Client: My target is a glycolipid transfer protein domain-containing protein from Pleocyemata: MSEESDHIPNFFSQLTPVFPTVTEDGKIETVQFLEAGKAFIQIYDQLGTAFYVVKKDMLGNIEKLYKTYSKSPEKYKFLNDLISEERNDPSIYAVDALLWLKRALEFTVHFMNGICSEFEKSESFDKLDHLATEAYNSTLKIYHMWLVQNVFKVVVKSVPNRTNLVKALYFGSPGPEEALYRDVRSYVQRLEKNLAVIVQMYDEWGLNSDKRV

My starting nanobody is: DVQLVESGGGLVNPGGSLRLSCAASGRTSSDDIMGWFRQAPGKEREFVVAILGEIPLSDAVSLEGRFTISRDNAKNTVYLQINSLRPEDTAVYYCASHGLLLYGDPEGPEDQQYWGQGTLVTVSS

How does it sit?

Consultant: The structures and outcomes here are all computed, and none comes from an assay. Numbering runs sequentially along each chain, not by an antibody scheme.

The nanobody covers a largely helical surface. Its framework residues F37, R45, F47 and W115, with H98 and Q113 in CDR3, gather around the target's hydrophobic stretch from W146 to V154. CDR2 rests on target T49, Y52, V53, V151 and V154, while CDR3 extends to target D57, G60 and Y93. Binder D31, in CDR1, forms a salt bridge with target K56, and binder D59 with target K157. We compare each mutant with the best design so far, the template.

Client: Say we engineer S97→A/Y103→K/G104→N/D105→E into CDR3. Y103 lies against target D57 and G60, while the others only graze the target. Gain, loss, or no real change?

Consultant: No real change is predicted. K103 keeps only light contact, N104 meets target K64, and binder E110 pairs with target K211. These gains may offset losing the ring. The template stays.

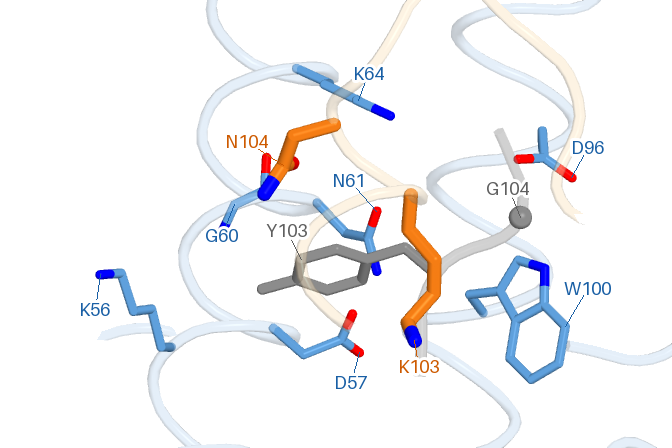
Y103→K/G104→N near target D57, G60 and K64, with old side chains gray, new ones orange and target residues blue. Here and below, any dashes link polar atoms that lie close in one sampled model; only those that persist from model to model count as bonds in the text.

Client: Does S97→M/H98→Y/P106→N/Q113→L compromise recognition? In this loop, H98 touches target L147, V148 and V213, P106 touches target S91 and Y93, Q113 rests on target L147, and S97 skims it.

Consultant: Yes, predicted recognition is severely compromised, and we drop the mutant. No reliable binding arrangement emerges, so contacts cannot identify a culprit. Disturbing several residues around target L147 together may be too much.

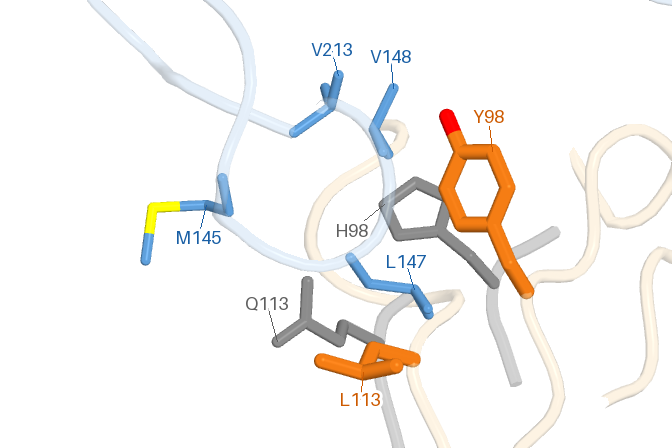
H98→Y/Q113→L beside target M145, L147, V148 and V213.

Client: Up, down, or flat: binding after L102→P/G104→D in CDR3? L102 leans on target D57, and G104 brushes target K64, D96 and W100.

Consultant: Flat, as modelled, so the template stands. The binder shifts, D104 makes a backbone hydrogen bond with target K67, and binder D111 pairs with target K211. Binder H98 and W115 lose their packing on target L147, so this looks like an even trade.

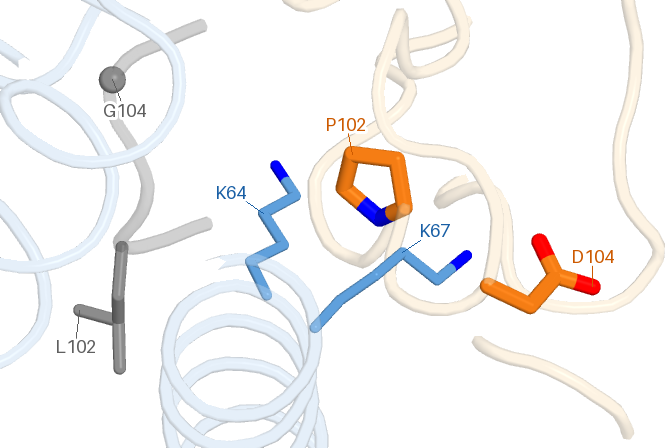
L102→P/G104→D near target K64 and K67, with the old binder laid onto the new pose.

Client: Does L101→R/P106→I in CDR3 strengthen binding? L101 just reaches target D57 and V213, and P106 sits on target S91 and Y93.

Consultant: No, predicted binding stays about the same, and neither swap is kept. R101 finds no lasting partner, and I106 retains only target S91. Both positions seem tolerant.

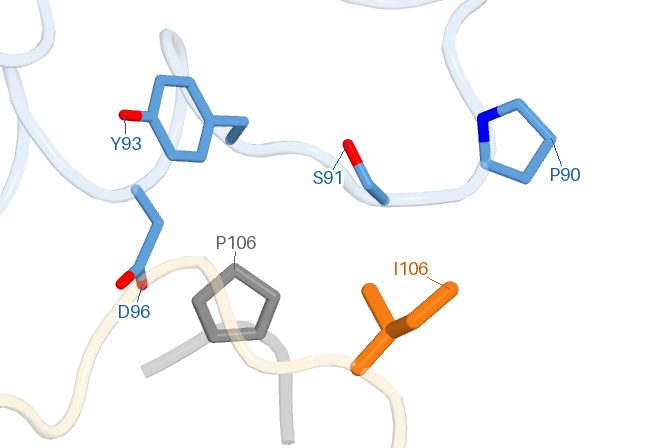
P106→I beside target P90, S91, Y93 and D96.

Client: Would ordering D31→E/S97→L/L100→F/Y103→F give me a better binder? D31 pairs with target K56, S97 skims target L147, L100 has no stable contact, and Y103 lies on target D57 and G60.

Consultant: No, a predicted equivalent, so nothing carries forward. E31 preserves the salt bridge, and F100 also meets target K56. F103 nestles among target V54, D57, W100, L140, H144 and F152. That mostly hydrophobic setting should suit a ring without a hydroxyl, and the contacts don't explain the lack of gain.

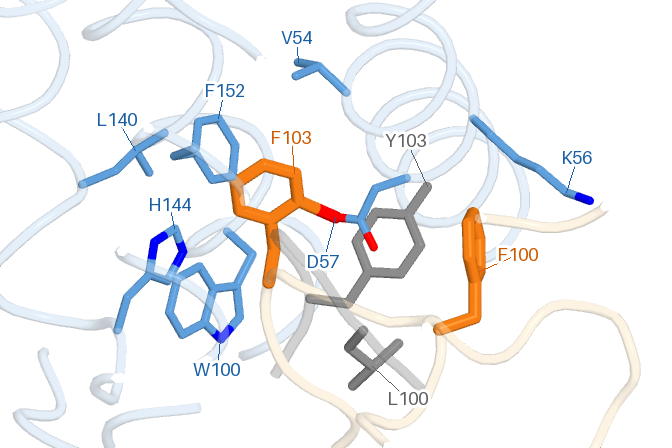
L100→F/Y103→F with target K56, D57, W100, H144 and F152.

Client: Suppose we make H98→R/G104→P in CDR3, where H98 touches target L147, V148 and V213 and G104 has only glancing contacts. Gain, loss, or no real change?

Consultant: A predicted loss, so we keep the template. P104 reaches target W100, K211 and V213, but R98 lets go of target L147, as does binder W115. Compact histidine may fit this greasy spot better than long, charged arginine, though the proline could also contribute.

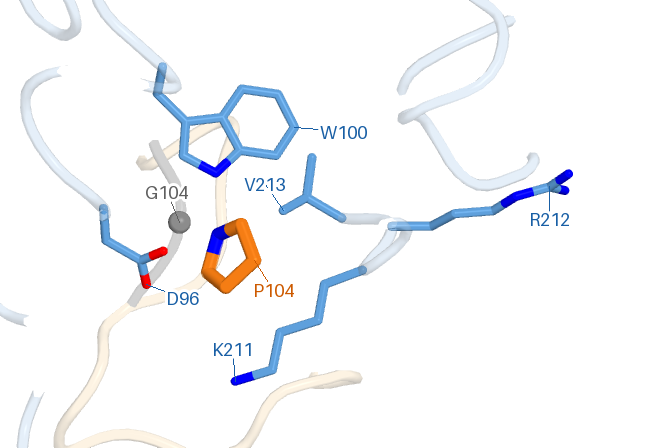
G104→P near target W100, K211 and V213.

Client: Does L57→M/L102→F/D105→E/P109→N compromise recognition? L57, in CDR2, touches target V154. In CDR3, L102 touches target D57, D105 grazes target D96, and P109 has no regular partner.

Consultant: No, predicted recognition improves, and this becomes the template. M57 spreads across target A50, V154 and V155. F102 settles on target V53, V148 and F152, E105 forms a salt bridge with target K64, and N109 stays free. Fuller hydrophobic coverage and the charge pair plausibly help, but no swap is isolated.

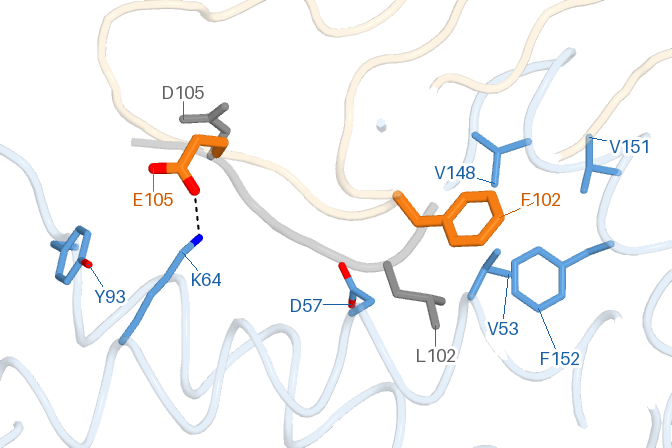
L102→F/D105→E with target V53, K64, V148 and F152, the old binder laid onto the new pose.

Client: Up, down, or flat after S58→Y/F102→I? S58, in CDR2, brushes target V154, and F102 covers target V53, V148 and F152.

Consultant: Flat in the prediction, leaving the template unchanged. Y58 is still marginal, and I102 holds only target V148. The ring at binder position 102 therefore seems dispensable here.

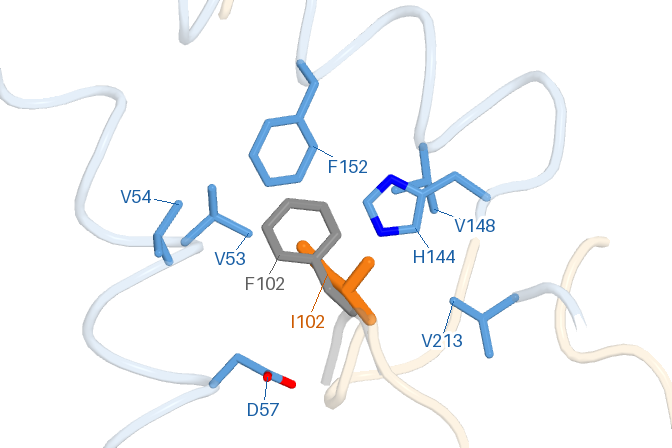
F102→I among target V53, V148 and F152.

Client: Does D31→T/M57→F/Y103→T/G104→P strengthen binding? D31 pairs with target K56, and M57 covers target A50, V154 and V155. Y103 now contacts target D57, W100 and H144, while G104 makes slight contact nearby.

Consultant: No, binding is predicted to weaken, so we discard it. F57 adds target V53 and V151, P104 meets target W100 and V213, and T103 hydrogen-bonds to target N61. However, T31 loses the salt bridge. That loss and the tyrosine's lost packing may outweigh the additions.

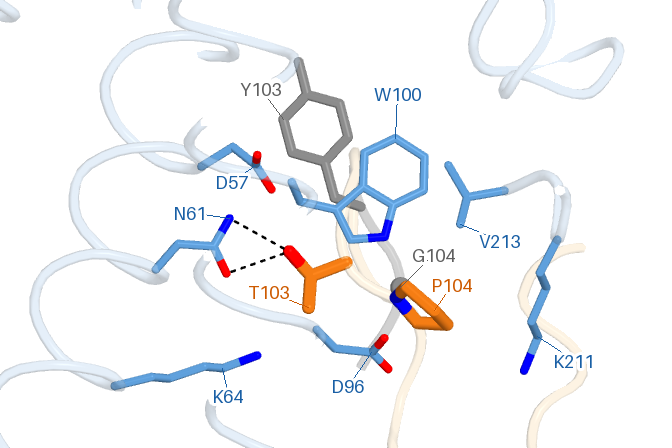
Y103→T/G104→P near target D57, N61, K64 and W100.

Client: Would ordering A50→L/L52→Y/S58→G/Y103→N give me a better binder? In CDR2, A50 skims target L147 and V151, L52 touches target V53, and S58 brushes target V154. Y103 rests on target D57, W100 and H144.

Consultant: No, a worse one by prediction, and the template holds. Binder L50 reaches target V151 and V154, binder Y52 meets target Y52 and V53, and N103 hydrogen-bonds with target K64 and D96. The binder moves, giving up packing on target T49, L147 and V155. The added CDR2 bulk may displace it.

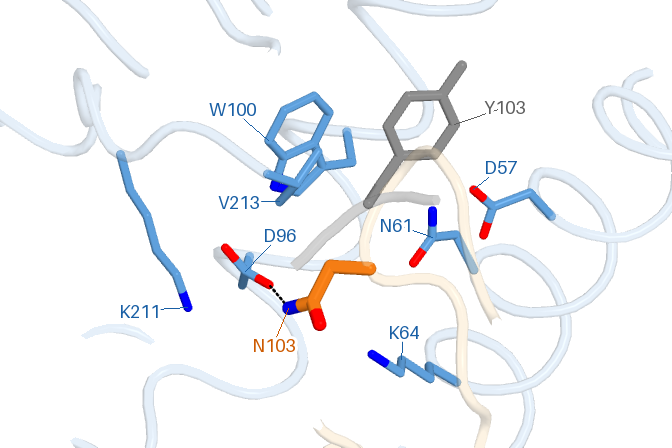
Y103→N with target D57, K64, D96 and W100.

Client: Say we introduce D31→Y/A50→L/F102→M/G104→D. D31 pairs with target K56, F102 covers target V53, V148 and F152, and A50 and G104 make only light contact. Gain, loss, or no real change?

Consultant: A computed loss, so none is kept. L50 touches target V151, but Y31, M102 and D104 have no persistent partners. Removing the acid at binder position 31 or enlarging position 50 each recurs in a weaker mutant, so both are suspects.

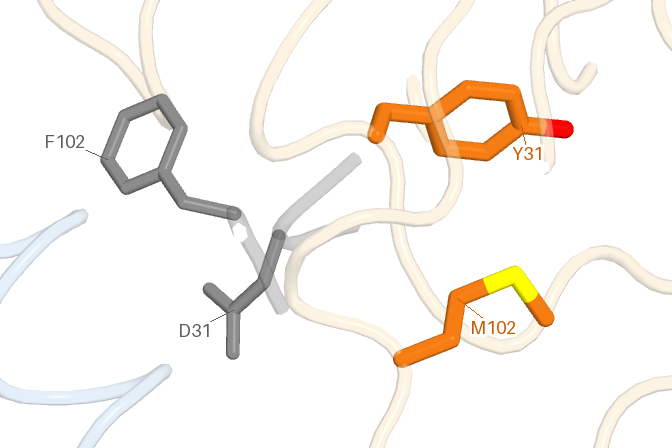
D31→Y/F102→M, with the old binder laid onto the new pose and no target residue close enough to draw.

Client: Does S58→Y/Y103→V/G104→P/E110→A compromise recognition? Y103 contacts target D57, W100 and H144. S58 grazes target V154, G104 the area around target W100, and E110, in CDR3, target K211.

Consultant: No, predicted recognition is unaffected, and the template stays. V103 finds target K64, D96 and A97, while the other new residues hardly engage. Apparently binder position 103 can do without a ring, and proline at 104 isn't always harmful.

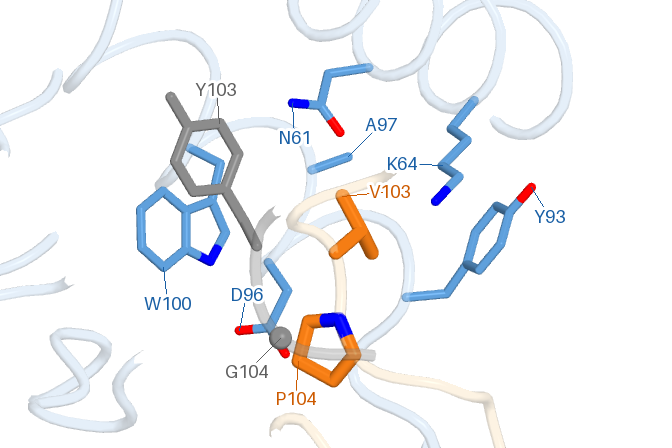
Y103→V/G104→P near target K64, D96 and A97, with the old binder laid onto the new pose.

Client: Up, down, or flat after E110→A/Q113→E in CDR3? E110 grazes target K211, and Q113 rests on target L147 and hydrogen-bonds to its backbone.

Consultant: Up, as predicted, making this the template. A110 has no steady partner. E113 packs against target M145 and L147 and hydrogen-bonds to the backbone of target W146 and L147. Those two begin a helix, where free backbone NH groups typically welcome a carboxylate. That makes E113 the likelier contributor, though it never appears alone.

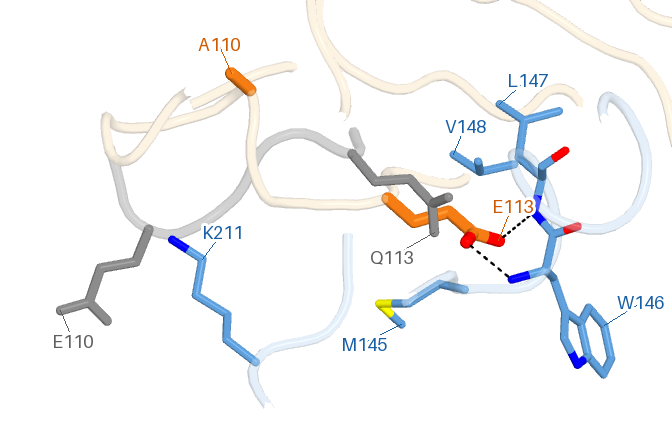
E110→A/Q113→E with target M145, W146, L147 and K211.

Client: Does S97→T/Y103→Q strengthen binding? S97 skims target L147, and Y103 lies on target D57 and W100.

Consultant: No, modelled binding gets weaker, so we leave both out. T97 remains peripheral. Q103 hydrogen-bonds to the backbone of target D57 and touches target N61, but leaves target W100. As with threonine and asparagine, a neutral polar side chain here may repay lost packing poorly.

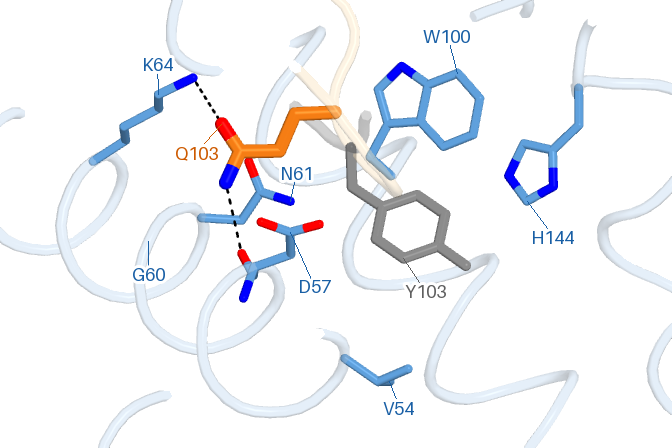
Y103→Q near target D57, N61 and W100.

Client: Would ordering S58→Y/L100→G give me a better binder? S58 brushes target V154, and L100, in CDR3, brushes target K56.

Consultant: No, an equivalent binder is expected, and the template remains. Y58 again hardly engages, and G100 has no stable contact. Both probably lie too far out to matter much.

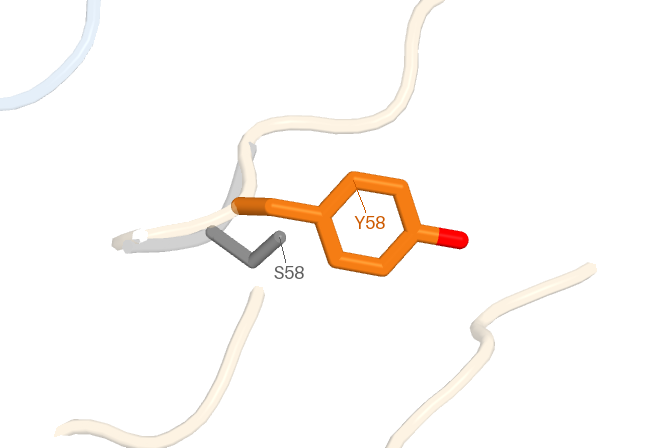
S58→Y, with no target residue close enough to draw.

Client: Say we engineer M57→Y/D111→E. M57, in CDR2, covers target A50, V151, V154 and V155, and D111, in CDR3, now pairs with target K211. Gain, loss, or no real change?

Consultant: A predicted gain, and it becomes the template. Y57 keeps those contacts, adds target V53, and hydrogen-bonds to the backbone of target A50 and V53. E111 loses the salt bridge, so tyrosine is the likelier source. Its ring can cover the valines while its hydroxyl satisfies the backbone, which phenylalanine's bare ring cannot do.

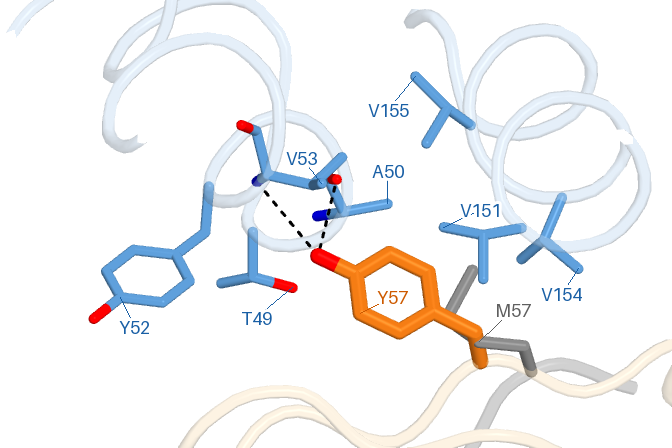
M57→Y among target A50, V53, V151, V154 and V155.

Client: Which design is best overall?

Consultant: That template, predicted to bind far better than the start, with a confidently modelled interface. It carries L57→Y/L102→F/D105→E/P109→N/E110→A/D111→E/Q113→E: DVQLVESGGGLVNPGGSLRLSCAASGRTSSDDIMGWFRQAPGKEREFVVAILGEIPYSDAVSLEGRFTISRDNAKNTVYLQINSLRPEDTAVYYCASHGLLFYGEPEGNAEQEYWGQGTLVTVSS

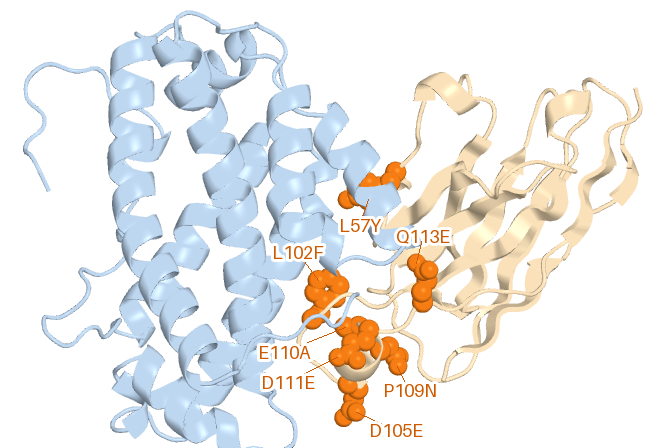
The whole final complex, target pale blue and binder pale orange, with side chains that differ from the start as orange spheres.

Client: What does this target want from a binder?

Consultant: The predictions favor hydrophobic cover with well-placed polar groups. Binder I33, F37, R45 and W115 pack around target W146 and L147, and H98 covers target V148 and V213. They favor glutamate at binder position 113 for the helix start, tyrosine at 57 for the valine patch and nearby backbone, and an acid at 31 for target K56. Binder positions 58 and 100 look permissive, and 102 accepts several side chains.

They disfavor replacing binder H98 with arginine or tyrosine, removing the acid at 31, putting leucine at 50, or placing threonine, asparagine or glutamine at 103. Each of those swaps comes with others, so these cautions remain inferences.